Designing a nanobody against a Legionella phage-related protein

The starting design is a nanobody set against a phage-related protein from Legionella, possibly a single domain of it.

Target: MYLRKILTAVFYRKPNGIEPVRAWLKLLSKSDKKIIGEDIREVEYHWPIGMPKVKYLDKKLWEVRSDVTENKTARIFFTTDKNNMILLHGLFKKSRKTPPKDLEIAHERKDNALKSGGG

Starting binder: EVQLQASGGGLVQAGGSLRLSCAASGSLNDFTVMAWYRQSPGKERELVAKSDGDFTHYADSVKGRFTISNDAAKNTVDLQMNSLKPEDTAVYYCNAIIFYKDDDGNSQEDVWGQGTQVTVSS

Residues are numbered sequentially along each chain, not by an antibody scheme. The binder's CDR1 lies against target Trp47, Pro48, Tyr56 and Trp62. CDR2 reaches from target Ile6 and Trp47 to Lys60, Lys82 and Asn83, while CDR3 covers target Pro48 to Gly50, Lys55, Tyr56 and Trp62. In the framework, binder Asp60 forms a salt bridge with target Arg4.

All structures, and all judgments of stronger or weaker binding, are computed rather than measured. Each variant is compared with the parent, the best design up to that point. Substitutions are always in the binder.

1. Problem: Binder Val33 (CDR1) rests on target Pro48. In CDR2, Asp52 grazes target Lys60 and Thr80, and Phe55 contacts target Ile6, Trp47, Lys82 and Asn83. A colleague expects V33W/D52N/F55S to bind more poorly than the parent. Do you agree? Solution: Yes, predicted binding is far weaker, with no reliable placement on the target. Losing the phenylalanine ring may matter, but the three effects cannot be separated.

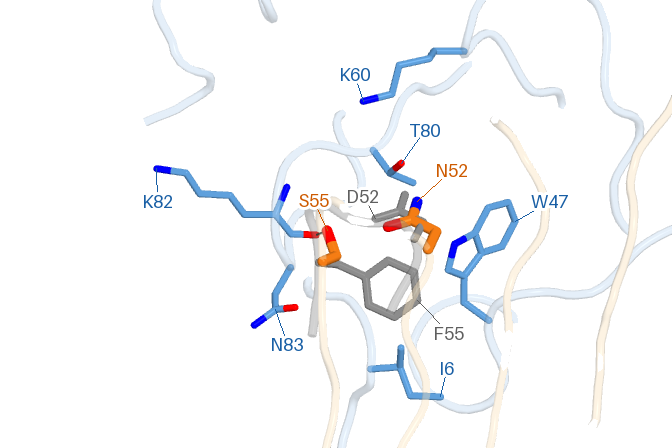
F55S and D52N near target Ile6, Trp47 and Lys60, with old side chains gray, new ones orange and target residues blue. Only one of the repeated predictions is pictured each time, with dashes for its possible hydrogen bonds; the text counts only contacts that most of the models share.

2. Problem: Besides Phe55, this variant changes binder Thr56, which makes a backbone hydrogen bond to target Asn83, and Lys101 (CDR3), which leans on target Tyr56. Does F55Q/T56R/K101N weaken or strengthen predicted binding? Solution: It weakens it greatly, leaving the pose uncertain. Polar glutamine may be a poor partner for target Ile6 and Trp47, though either other substitution could contribute.

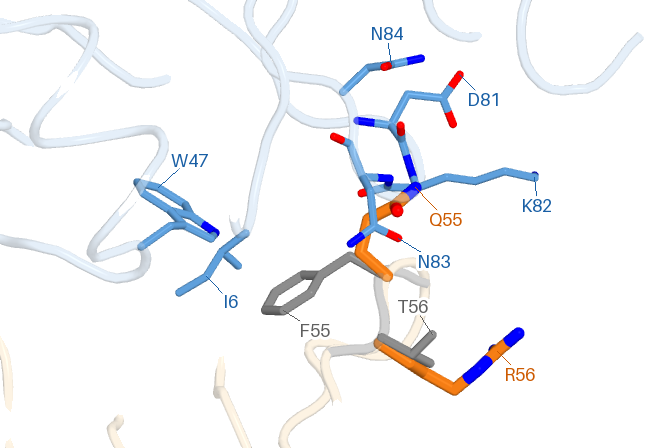
F55Q and T56R, overlaid on the parent's pose, near target Ile6, Trp47 and Asn83.

3. Problem: Binder Asp54 (CDR2) forms a salt bridge with target Lys60, touches Lys82 and hydrogen-bonds to its backbone, but also lies near the like-charged Asp81. Indicate whether D54K raises, lowers or preserves predicted binding. Solution: It lowers it sharply, and no dependable pose emerges. Facing two target lysines with a positive charge probably costs more than pairing with Asp81 could return.

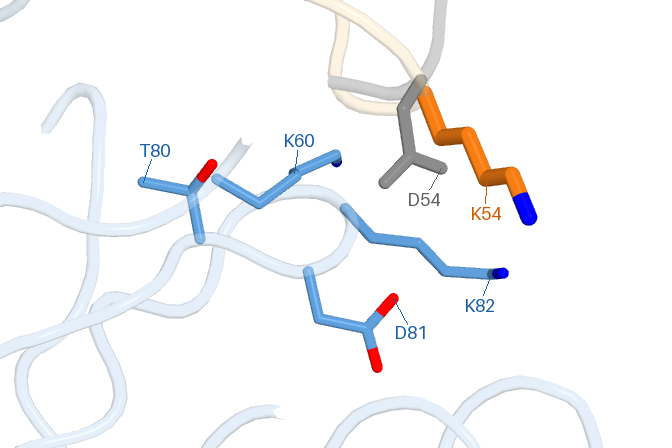
D54K, overlaid on the parent's pose, near target Lys60, Asp81 and Lys82.

4. Problem: Binder Phe31 (CDR1) contacts target Trp47, Tyr56 and Trp62. In CDR3, Phe99 spans target Pro48, Ile49, Gly50, Tyr56 and Trp62, and Asp102 brushes target Lys55. Is F31D/F99H/D102T expected to bind more poorly, as a colleague thinks? Solution: Yes, much more poorly, and its position is unresolved. Two phenylalanines leave a largely nonpolar surface together, so neither loss can be singled out.

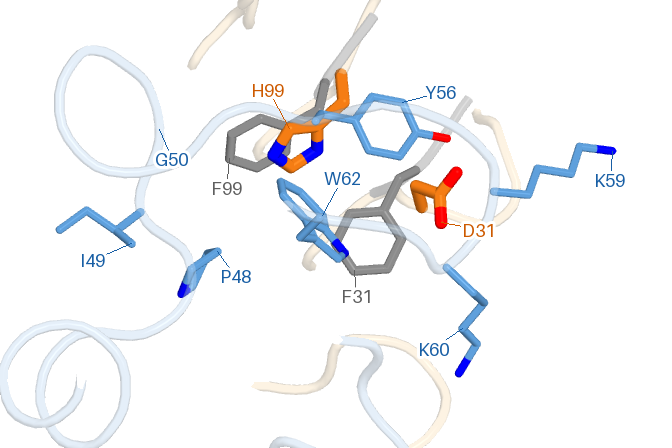
F99H and F31D, overlaid on the parent's pose, near target Pro48, Tyr56 and Trp62.

5. Problem: Binder His57 (CDR2) touches target Ile6, Phe99 covers the patch around target Tyr56, and Gly105 (CDR3) just reaches target Lys55. Does H57F/F99Y/G105D weaken or strengthen binding? Solution: Predicted binding weakens greatly, with no trustworthy pose. The tyrosine hydroxyl may fit the patch badly, or the loop may need glycine's flexibility.

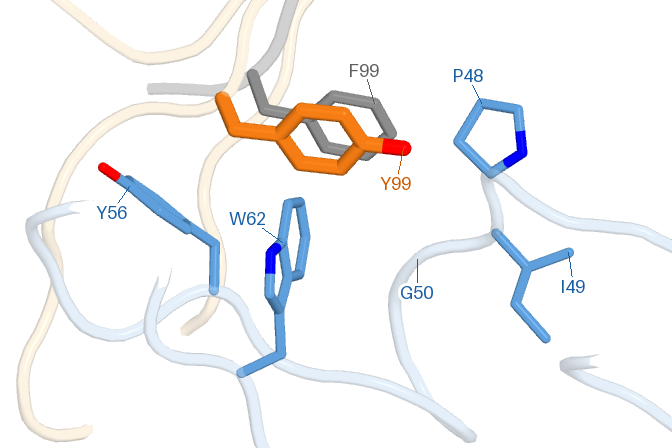
F99Y near target Pro48, Gly50, Tyr56 and Trp62.

6. Problem: Binder Lys50 (CDR2) touches target Ile6 and hydrogen-bonds to the Trp47 backbone. Binder Asp52 makes only glancing contacts, as does Gln108 (CDR3) with target Gly50. Does K50Y/D52S/Q108H raise, lower or preserve binding? Solution: It lowers predicted binding steeply, and the complex is poorly defined. A rigid tyrosine may be unable to reproduce lysine's hydrogen bond, though that substitution is not isolated.

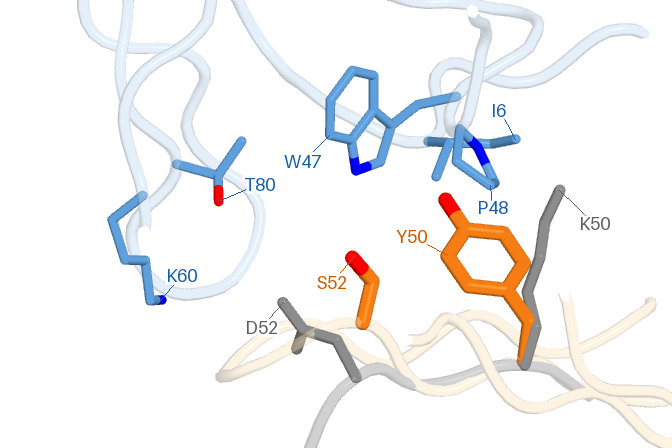
K50Y and D52S, overlaid on the parent's pose, near target Ile6, Trp47 and Lys60.

7. Problem: Binder Asn106 (CDR3) skims target Met51, Lys55 and Tyr56. A colleague thinks N106F will bind more poorly. What is your opinion? Solution: The prediction agrees, by a wide margin, and gives no reliable pose. Such light contacts do not explain so large a loss.

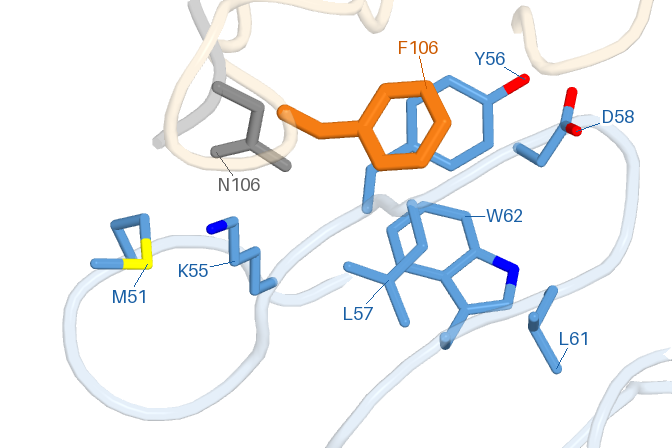
N106F, overlaid on the parent's pose, near target Met51, Lys55 and Tyr56.

8. Problem: Binder Phe31 lies against three target aromatics, Thr56 makes its backbone bond to target Asn83, and His57 touches target Ile6. Does F31E/T56L/H57V weaken or strengthen binding? Solution: It strengthens predicted binding, and this variant becomes the parent. The pose shifts. Glu31 contacts target Tyr56, Lys59 and Trp62, Leu56 has no steady partner, and Val57 grazes target Ile6, Trp47 and Pro48. Binder Lys50 leaves target Ile6 and Trp47 to hydrogen-bond with the His46 and Pro48 backbones. Binder Asp52 meets target Pro48, and Asp54 escapes target Asp81. Glutamate may suit this lysine-bordered edge of the aromatic patch, but the gain belongs to all three substitutions together.

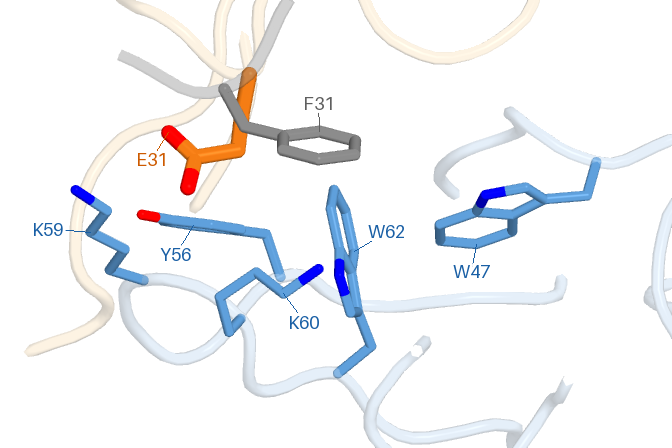
F31E near target Tyr56, Lys59, Lys60 and Trp62.

9. Problem: Binder Phe55 now rests on target Ile6, Leu7 and Trp47, and Phe99 on target Gly50, Tyr56 and Trp62. Binder Gly105 still brushes target Lys55. Indicate whether F55V/F99L/G105Q raises, lowers or preserves predicted binding. Solution: It lowers it greatly, and the placement is uncertain. Both rings give way to nonpolar side chains, which hints that shape matters as well as hydrophobicity, unless losing glycine is responsible.

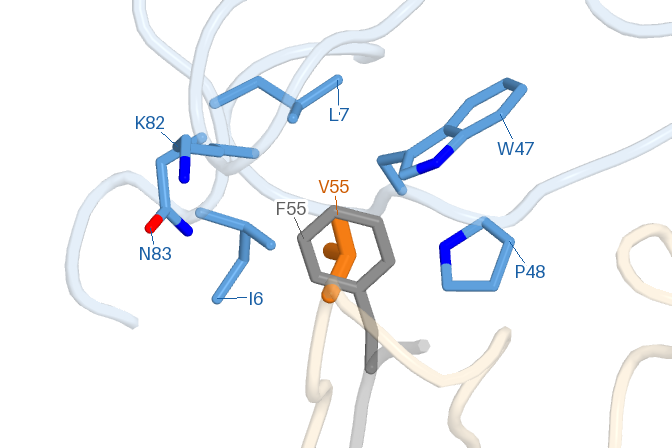
F55V near target Ile6, Leu7 and Trp47.

10. Problem: This variant changes binder Phe55 along with two CDR3 residues: Tyr100, which grazes target Tyr56, and Ser107, which contacts target Lys55. Will F55D/Y100W/S107E bind more poorly, as a colleague suspects? Solution: Yes, it is predicted to be far weaker, with no convincing pose. Burying a charge against target Ile6, Leu7 and Trp47 is one plausible cost.

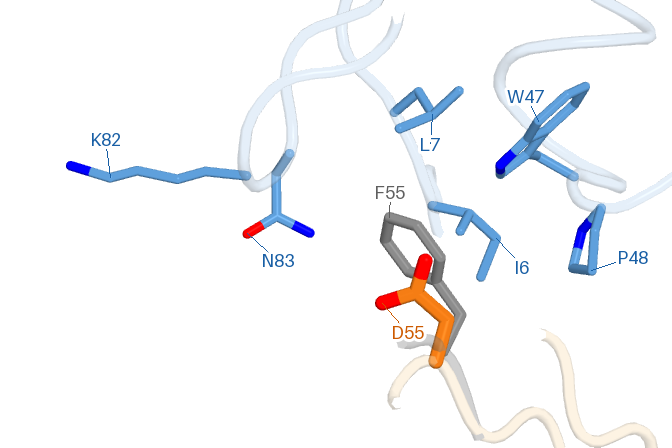
F55D, overlaid on the parent's pose, near target Ile6, Leu7 and Trp47.

11. Problem: In the binder's CDR3, Phe99 and Tyr100 both meet target Tyr56, and Asp104 lightly touches target Arg96 and Lys97. Does F99I/Y100S/D104Y weaken or strengthen binding? Solution: It weakens computed binding severely, and the pose is unresolved. The loop loses two rings and a negative charge, any of which could matter.

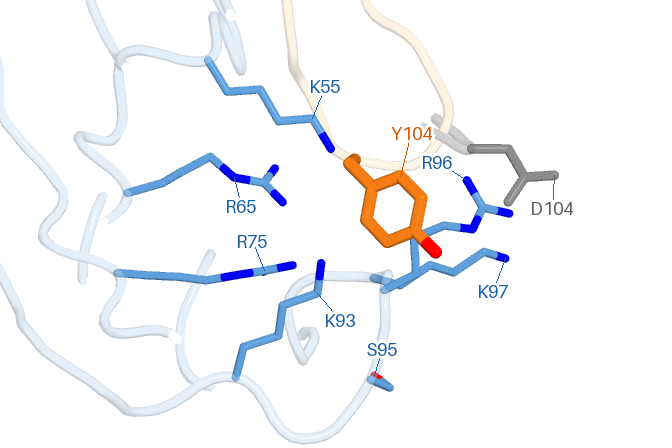
D104Y, overlaid on the parent's pose, near target Lys55, Arg96 and Lys97.

12. Problem: Binder Glu31 contacts target Tyr56, Lys59 and Trp62, while Phe55 and Gly105 sit as in variant 9. Does E31F/F55S/G105D raise, lower or preserve binding? Solution: It lowers predicted binding sharply, with no dependable placement. The starting design docks with Phe31, so suspicion falls more on the other two substitutions.

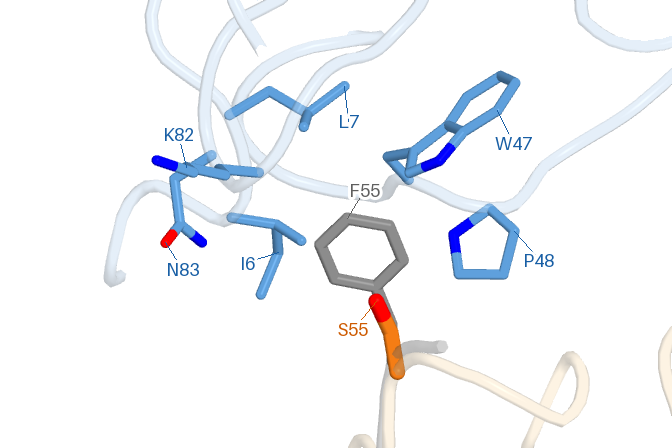
F55S, overlaid on the parent's pose, near target Ile6, Leu7 and Trp47.

13. Problem: Binder Asp104 only just reaches target Arg96 and Lys97. A colleague expects D104A to bind more poorly. Is that so? Solution: Yes, predicted binding falls steeply and the pose becomes unreliable. The slight contacts hardly account for this, though the charge may attract these basic residues from a distance or help shape the loop.

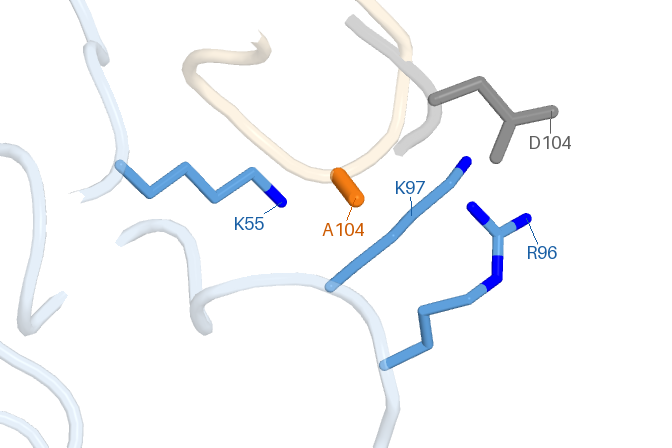
D104A, overlaid on the parent's pose, near target Lys55, Arg96 and Lys97.

14. Problem: Binder Val33 touches only target Pro48. Does V33F weaken or strengthen binding? Solution: It strengthens predicted binding, and the variant becomes the parent. Phe33 keeps target Pro48 and adds Trp47 and Trp62, probably filling nonpolar space that valine cannot reach. Tryptophan here, in variant 1, came with other substitutions, so the size limit is unknown. Binder Lys50 returns its hydrogen bond from the target His46 and Pro48 backbones to that of Trp47. Binder Asp54 gains a salt bridge with target Lys60 but nears Asp81 again, and Glu31 loses target Lys59.

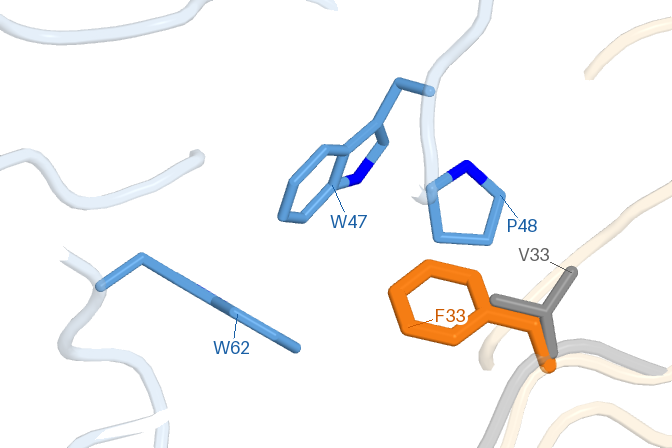
V33F near target Trp47, Pro48 and Trp62, with the earlier binder overlaid on the variant's pose.

15. Problem: Binder Phe99 once more spans target Pro48, Ile49, Gly50, Tyr56 and Trp62. Indicate whether F99R raises, lowers or preserves predicted binding. Solution: It lowers it greatly, leaving no credible pose. A flexible, charged side chain probably cannot replace a snug ring on this nonpolar patch, which fits the losses in every other variant that changes Phe99.

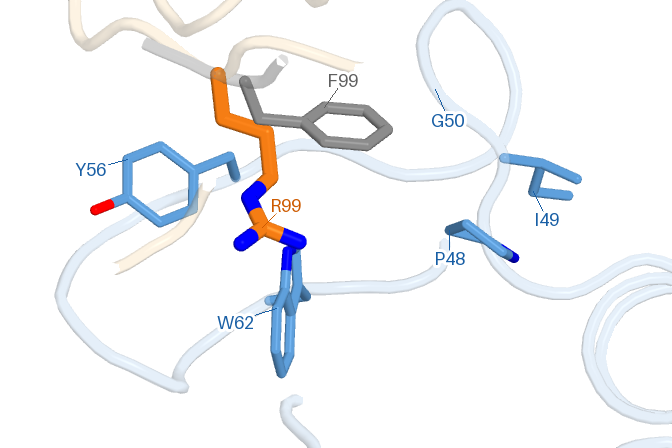
F99R near target Pro48, Ile49, Gly50, Tyr56 and Trp62.

The best design is variant 14, carrying F31E/V33F/T56L/H57V. It is predicted to bind far better than the start, although its modelled interface is only moderately certain.

Final binder: EVQLQASGGGLVQAGGSLRLSCAASGSLNDETFMAWYRQSPGKERELVAKSDGDFLVYADSVKGRFTISNDAAKNTVDLQMNSLKPEDTAVYYCNAIIFYKDDDGNSQEDVWGQGTQVTVSS

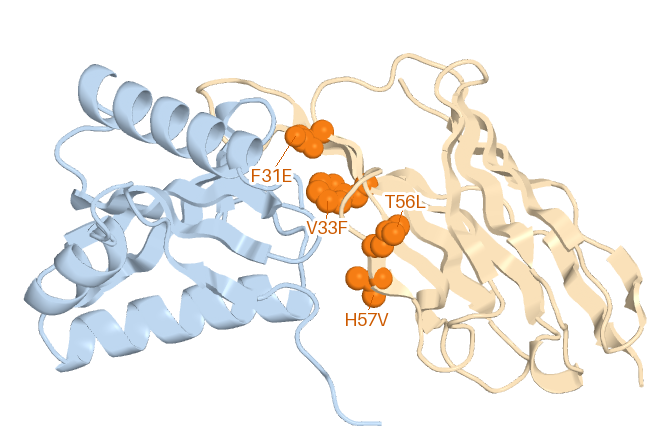
The final complex, with the target pale blue, the binder pale orange and side chains that differ from the start as orange spheres.

For this target, the predictions favor phenylalanine at binder positions 33 and 99, covering the patch formed by target Trp47, Pro48, Tyr56 and Trp62. They also favor keeping Phe55 against target Ile6, Leu7 and Trp47, although it is never changed alone. Glu31, Leu56 and Val57 are favored as a set.

Around this core, the predictions favor acidic side chains facing the target's basic residues: binder Asp54 at target Lys60, and Asp104 near target Arg96 and Lys97. The final model also pairs binder Asp60 with target Arg4 and binder Lys101 with target Asp58, while binder Lys50 hydrogen-bonds to the target Trp47 backbone. The predictions argue against a positive charge at binder position 54 or 99, phenylalanine at 106, and treating lightly touching CDR3 residues as free to change.